# Fitting a helical minibinder to a BFN domain

A single tryptophan sits among the strands of our target, a BFN domain-containing protein from unclassified Candidatus Omnitrophota. It marks one end of a largely hydrophobic site that continues across a loop and onto the target's last helices. Against this site lies a minibinder of three helices.

Here is the target: MKLTKIYSLIFIPPLAQYVVTLEEADGSRLIPIWIGISEGASIAMVLEGEKFKRPLTHDLTVNLIKALGGSLEKIIISDLKENAYYATLILKQGERSLEIDSRPSDAIALAVRTGAPIFVEEKVLALCPVINKPISEDEVKNFEKEIENLRPEDFFKKLDESPPQEGLE

And here is the starting binder: SKKKVFNELKASNFGTEEFQRRKKDLEESRRFLEEELKKDPGSKELQKNLKEVKKKIRKAEMLIERMYKFLEDFLESQ

Folding the sequences together gives this model.
């Protein structure tokens, strides 16, 4: 199995669905997984750093695992059959190792909350369409660096009408 | 259709929002520099800055188009 990370999470309004895209840690291959609106919103909340005063279902699930003395060791996108992805949660409880069937959306929602690694089985990778990244992380970083001194306020400095710079202090 | 879905996503700047924001900031800088250049047409510094800003606007447009092509190809693969 191959280690992956979340490349993107995109809500597609006309379809009322999310697509979570996983990326191989050592490759350019992308694995798109269509997920429901509720589960996608749950993942999005974590990725955007939002917090709620009361726990969501996925937060409750993490708390229940902990309360029973367990931890989420990893998740595995374990199969692709008839255009449906399947996932497996790997839990540790003392010396026990437990495997629990899960939807990929729920497994990923738990992984982002716990920091558990996300793996994809080789047979799933062999069945996935090959999709390449449109813009590399380095290209994004280089572009941001190239424009960092070309903002409107950077030109206002020579005129008394310039807004405050950087918001120091 | 997938093409209809793509056209609606493109019209809403879906998937390109951050690059569109950066392009908008660059266009504001371009407009500012164009107005200042009217006040001082011979300024080599203003001319250089305007040229650089225009170059980065074109680069932002190129990156946005690559994102749209990716989105279109992705929807067709589904």

Every structure and effect we discuss comes from computational prediction of the interface, not from measurement. Each trial mutates the best binder so far, which we call the parent.

## The binder's third helix and its neighbors

We begin with V5→Y/S29→H/F74→K, and binding to the target probably deteriorates sharply. In the parent, V5 rests on the target's P14 and L15, while S29 hydrogen-bonds to the backbone of its L150 and touches F155. F74 covers the target's V19, P32, I131 and that tryptophan, W34. The variant cannot be placed reliably on the target. Crowding or a charge on a hydrophobic patch could be responsible, but we cannot separate the mutations.

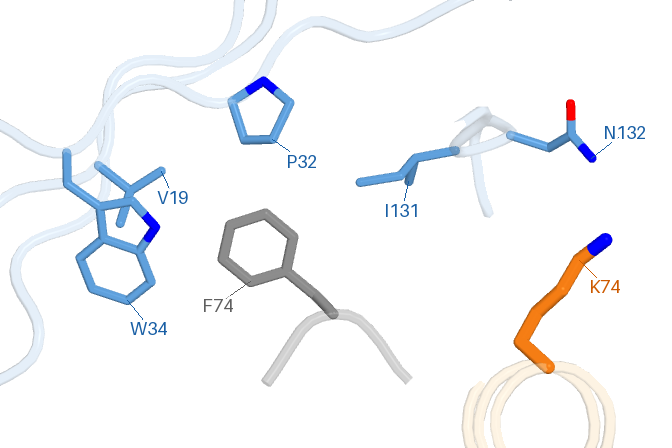
F74→K laid onto the parent's pose near target V19, P32, W34 and I131, with the old side chain gray, the new one orange and target residues blue. Only one of the repeated predictions is pictured each time, with dashes for its possible hydrogen bonds; the description keeps to bonds found in a majority of the models.

Next comes R66→L, which is predicted to bind far more weakly than the parent. This third-helix arginine forms a salt bridge with the target's E139 and a hydrogen bond to the backbone of its P134. Leucine can make neither, which may be why no dependable binding arrangement emerges.

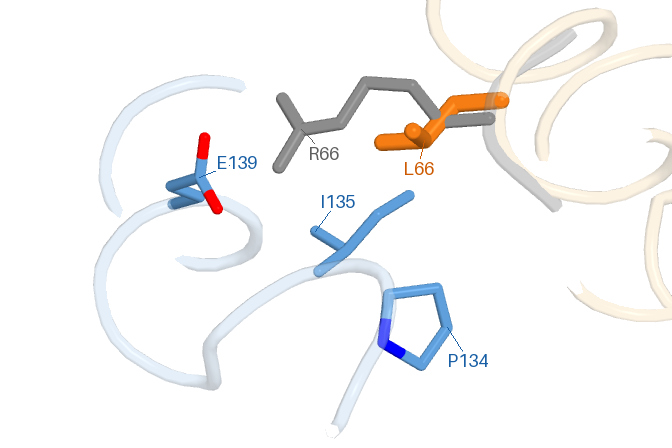
R66→L laid onto the parent's pose beside target P134, I135 and E139.

If the binder takes on F32→W/R66→Q/F70→L, its engagement will likely be severely impaired. F32, on the second helix, lies against the target's F155, F156 and L159, and F70, on the third, against its L30, I131 and P134. Both change size while position 66 loses its charge. The variant's placement is uncertain, and we cannot blame any one mutation.

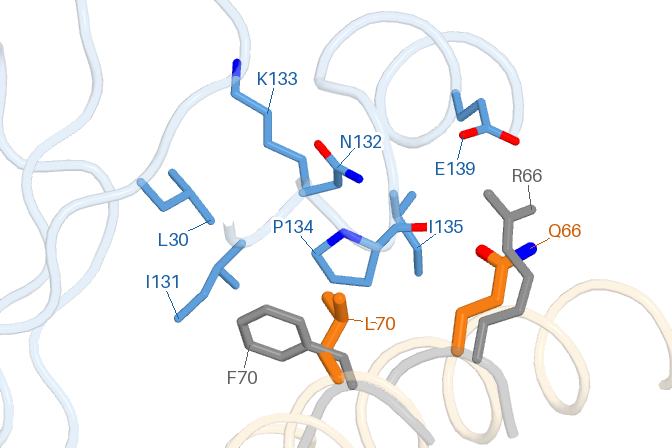
F70→L and R66→Q laid onto the parent's pose near target L30, I131, P134 and E139.

Now N13→G, which seems not to matter for predicted binding. Position 13 lies in the loop after the first helix, and neither residue keeps a steady contact with the target. The binder's V5 picks up the target's I12, with no evident benefit, so we keep the parent.

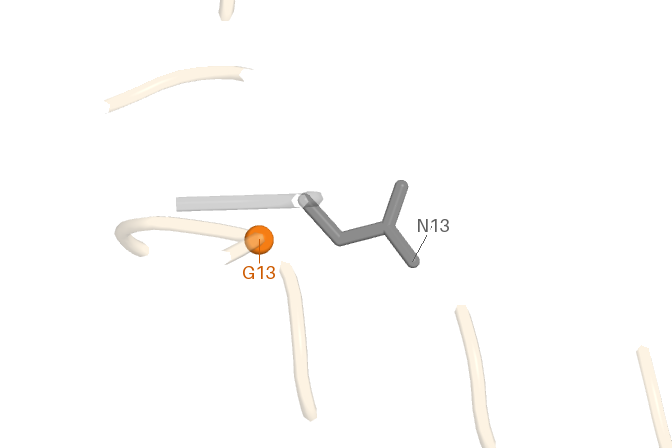
N13→G, with no target residue close enough to be drawn.

## Around the target's F143 and E139

Once R22→M/L63→F/M67→Y is made, the modelled interaction is about as strong as the parent's. On the second helix, M22 gives up arginine's salt bridge to the target's E144, keeps I147 and gains F143. On the third, F63 adds the target's E139 to leucine's contacts with I135 and F143, while Y67 keeps P134 but loses I135. Gains and losses may cancel, and we carry none of these mutations forward.

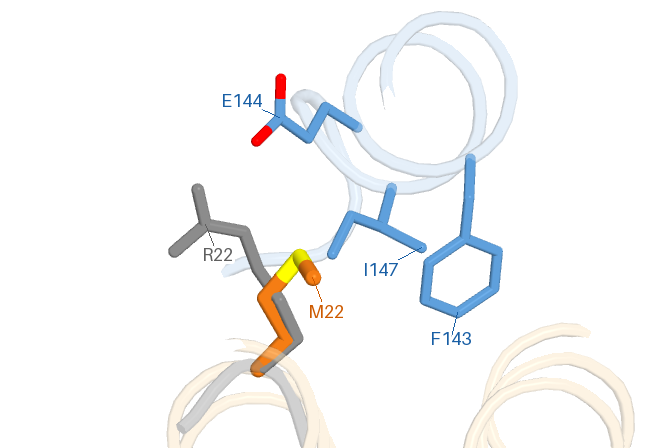
R22→M beside target F143, E144 and I147.

The R66→E variant is predicted to engage the target much less strongly than the parent does. We get no trustworthy structure, but a negative charge now replaces the positive one that paired with the target's E139. Repulsion may add to the loss of arginine's polar bonds.

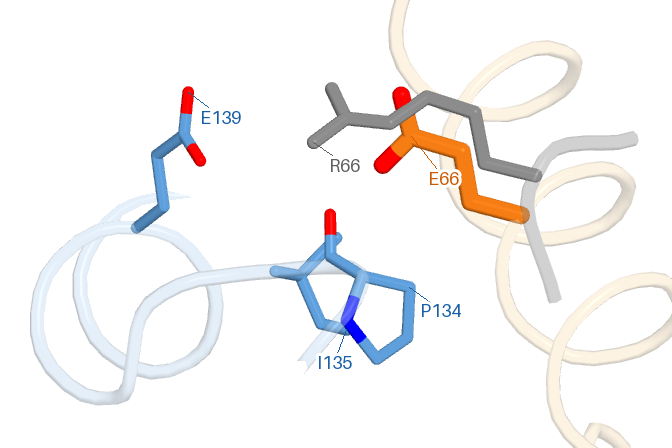
R66→E laid onto the parent's pose near target P134, I135 and E139.

For the A60→W variant, binding probably deteriorates. This third-helix alanine sits against the target's F143, whereas tryptophan meets I147. The binder's R22 loses its salt bridge to the target's E144, and its F19 leaves I135, although contacts form at the strands. I infer that the bulky ring disturbs a close fit.

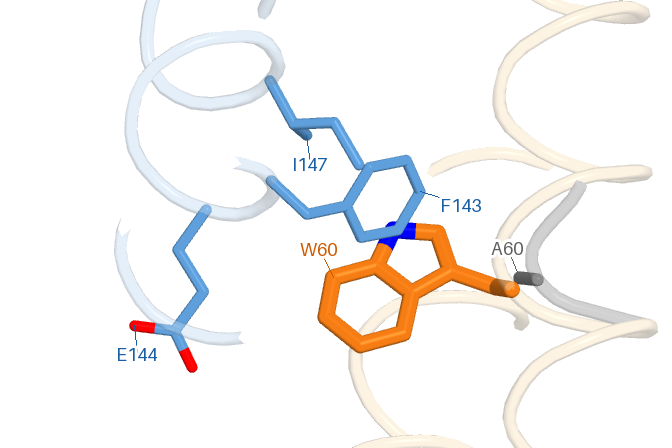
A60→W among target F143, E144 and I147.

So, S12→Q/L63→F/M67→E versus the parent: the variant is predicted to bind tighter, and it becomes our new parent. Position 12, in the first helix, has no steady target contact before or after. F63 again spans the target's I135, E139 and F143, while E67 keeps I135 but loses P134, and the binder's L26 leaves the target's L150. The ring's broader coverage is a plausible contributor, but it also appeared in a neutral combination, so the credit stays unassigned.

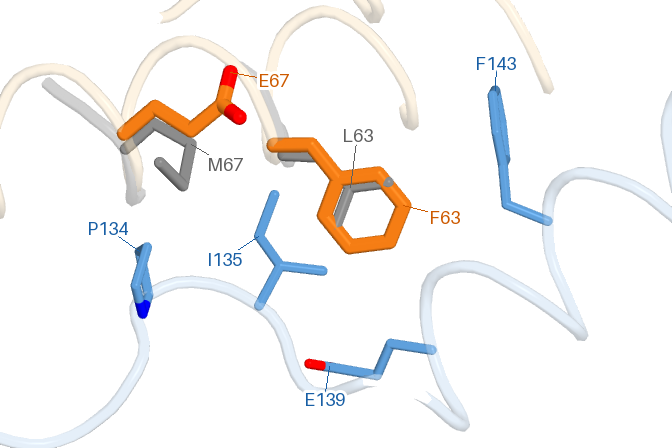
L63→F and M67→E beside target P134, I135, E139 and F143.

## Along the third helix

If the binder takes on E45→K, its engagement will likely be preserved. E45, early in the third helix, forms a salt bridge with the target's K158, and lysine finds no lasting partner. This peripheral pair apparently contributes little, perhaps because water competes for both charges. The parent stays.

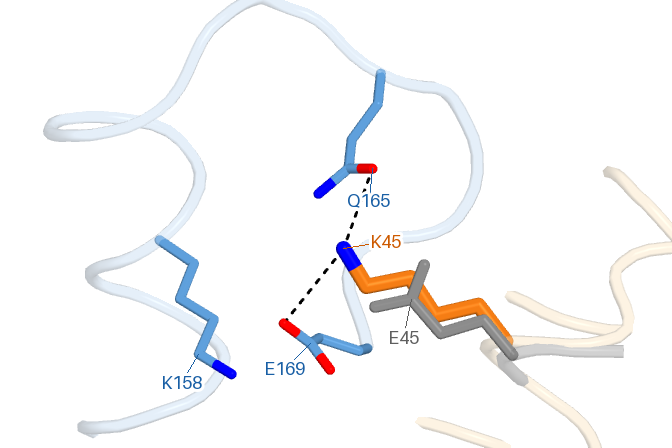
E45→K near target K158, Q165 and E169.

R66→I seems to hurt predicted binding badly, and the variant has no reliable position on the target. Like leucine, isoleucine offers nothing polar to the target's E139 or the P134 backbone. Since hydrophobic and acidic replacements all fare poorly, the likely common cause is losing arginine's long, positively charged side chain.

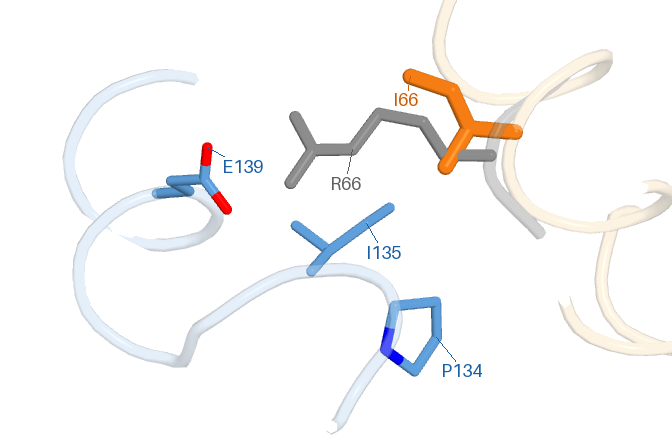
R66→I laid onto the parent's pose beside target P134, I135 and E139.

Once A60→E is made, the modelled interaction is heavily undermined, with no convincing complex to inspect. Alanine's methyl group against the target's F143 gives way to a larger, charged side chain. Together with the tryptophan result, this suggests there is little room here, and burying a charge may cost more still.

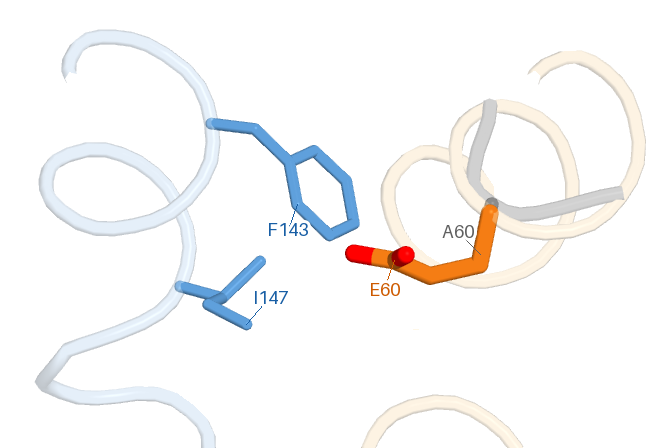
A60→E laid onto the parent's pose near target F143 and I147.

The F63→V/R66→I/E67→F variant is expected to engage the target far less strongly than the parent. It shrinks the side chain covering the target's I135, E139 and F143, removes the arginine, and puts a ring where E67 meets I135. Its placement is unresolved. Because R66→I is so damaging alone, we learn little about the other two mutations.

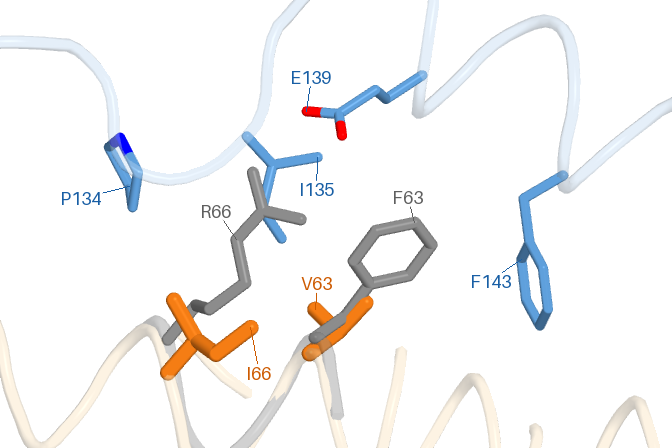
R66→I and F63→V laid onto the parent's pose near target P134, I135, E139 and F143.

For the E67→L variant, binding probably improves, and we adopt it as the parent. Glutamate touches only the target's I135, while leucine also reaches P134, as the original methionine did. Both target residues have nonpolar side chains, so leucine plausibly covers them without the cost of stripping water from a charge.

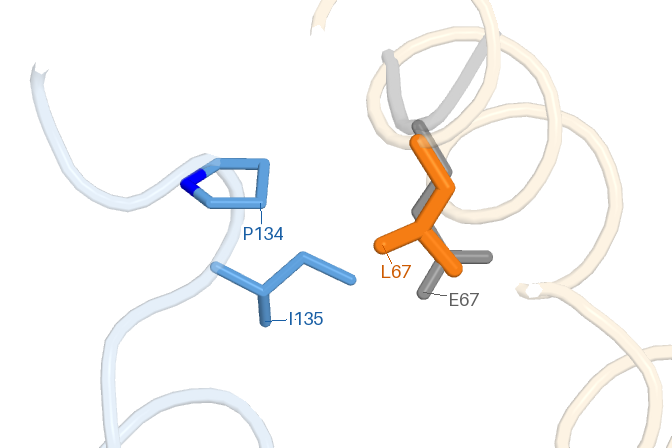
E67→L against target P134 and I135.

So, E45→K again, versus this newer parent: they are predicted to bind about the same. E45 now only grazes the target's K158, and lysine again holds no steady contact. The charge here still appears unimportant, and we keep the glutamate.

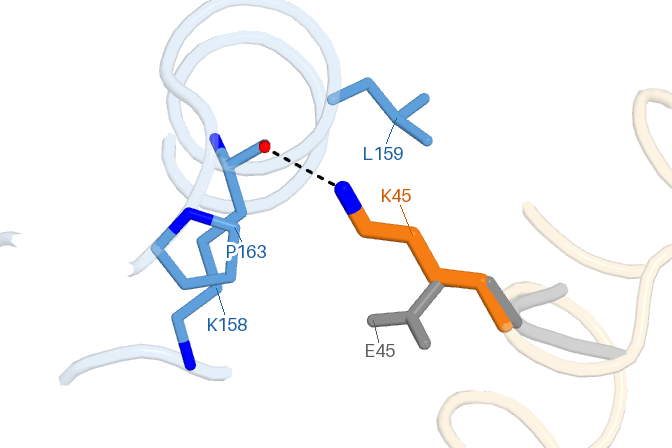
E45→K near target K158, L159 and P163.

## The target's strands and the prolines beside them

If the binder takes on V5→S/L9→M/F14→Q, its engagement will likely be greatly impaired. In the first helix, S5 keeps the target's P14 but loses L15, and M9 moves from P14 to F11, I12 and P13. In the following loop, Q14 touches the target's P13 in place of I10 and I12.

Farther off, the binder's F74 leaves the target's V19, and its Q78 leaves Q17 and W34. Its L71 and L75 gain contacts, but its E17 approaches the like-charged target E48. Losing hydrophobic side chains may shift this whole end of the binder, though no single mutation is isolated.

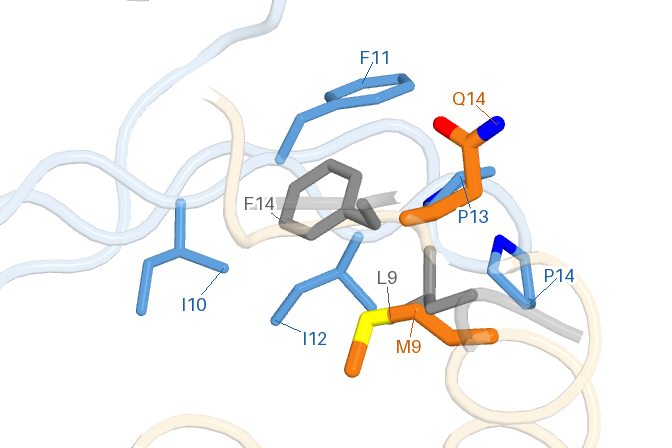
L9→M and F14→Q along target I10, F11, I12, P13 and P14.

F74→L seems to help predicted binding a great deal, giving us a new parent. Late in the third helix, phenylalanine touches the target's V19 and P32, whereas leucine touches V19 and I131. The binder's S77 now reaches the target's P32, and its F14 reaches P13. R66 trades its hydrogen bond to the target's P134 backbone for packing against that proline, but keeps its salt bridge. A smaller hydrophobic side chain may let the helix settle better, although these contacts hardly explain so large a gain.

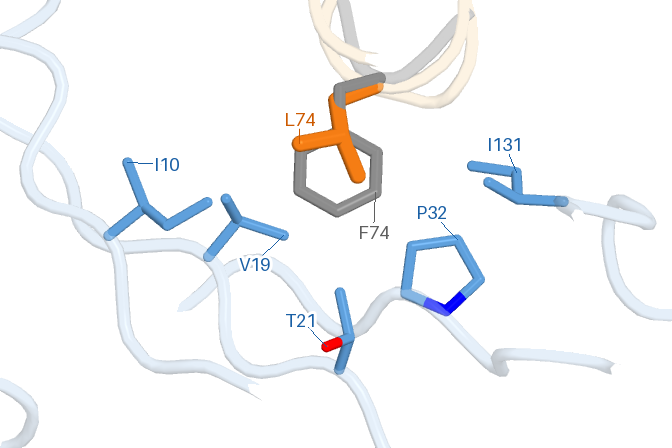
F74→L among target I10, V19, T21, P32 and I131.

Once V5→I is made, the modelled interaction is essentially preserved. Isoleucine touches the same target residues as valine, P14 and L15, while the binder's L74 loses the target's I131. The extra carbon apparently adds nothing useful, so we keep valine.

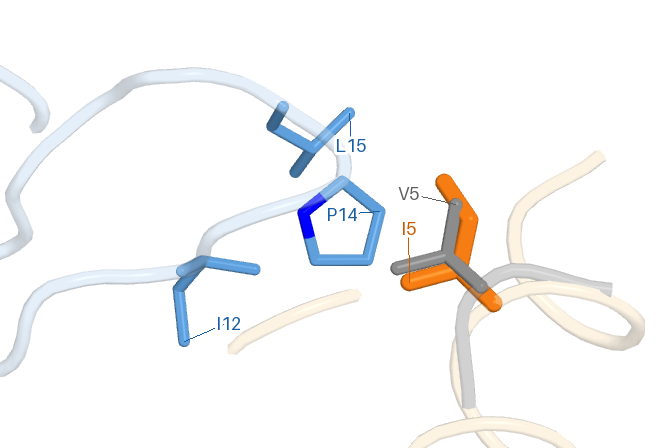
V5→I beside target I12, P14 and L15.

## What this target wants

Our best design carries S12→Q/L63→F/M67→L/F74→L. It has a confidently predicted interface and is expected to bind far better than the starting binder.

Here is its sequence: SKKKVFNELKAQNFGTEEFQRRKKDLEESRRFLEEELKKDPGSKELQKNLKEVKKKIRKAEMFIERLYKFLEDLLESQ

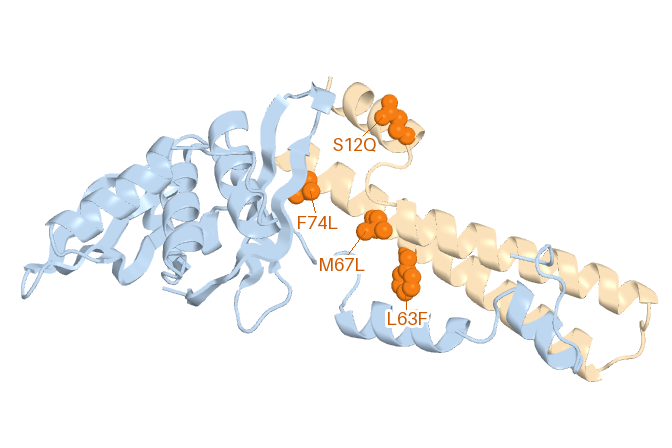
The whole final complex, with the target pale blue, the binder pale orange and the side chains that differ from the start as orange spheres.

The predictions favor a long hydrophobic face with a well-placed positive charge. That charge is the binder's R66, whose salt bridge to the target's E139 survives even when its backbone hydrogen bond does not. Nearby, they favor a small alanine at binder position 60, leucine over glutamate at 67 against the target's P134 and I135, and leucine over phenylalanine at 74 against its V19 and I131. F63 fits across the target's I135, E139 and F143, though it is never tested alone.

The rest of the modelled interface is tested only in combination or not at all. The binder's F14 and F70 cover the target's strands and adjoining loop, and its F32 covers F155, F156 and L159. Its S29 bonds to the target's L150 backbone, its R22 pairs with E144, and its K56 and K59 pair with E146.

The mutations tried at binder positions 5, 13 and 45 alone make little predicted difference. What the predictions disfavor is replacing R66, putting bulk or charge at 60, and making the binder's contacts around the target's I10 to L15 more polar.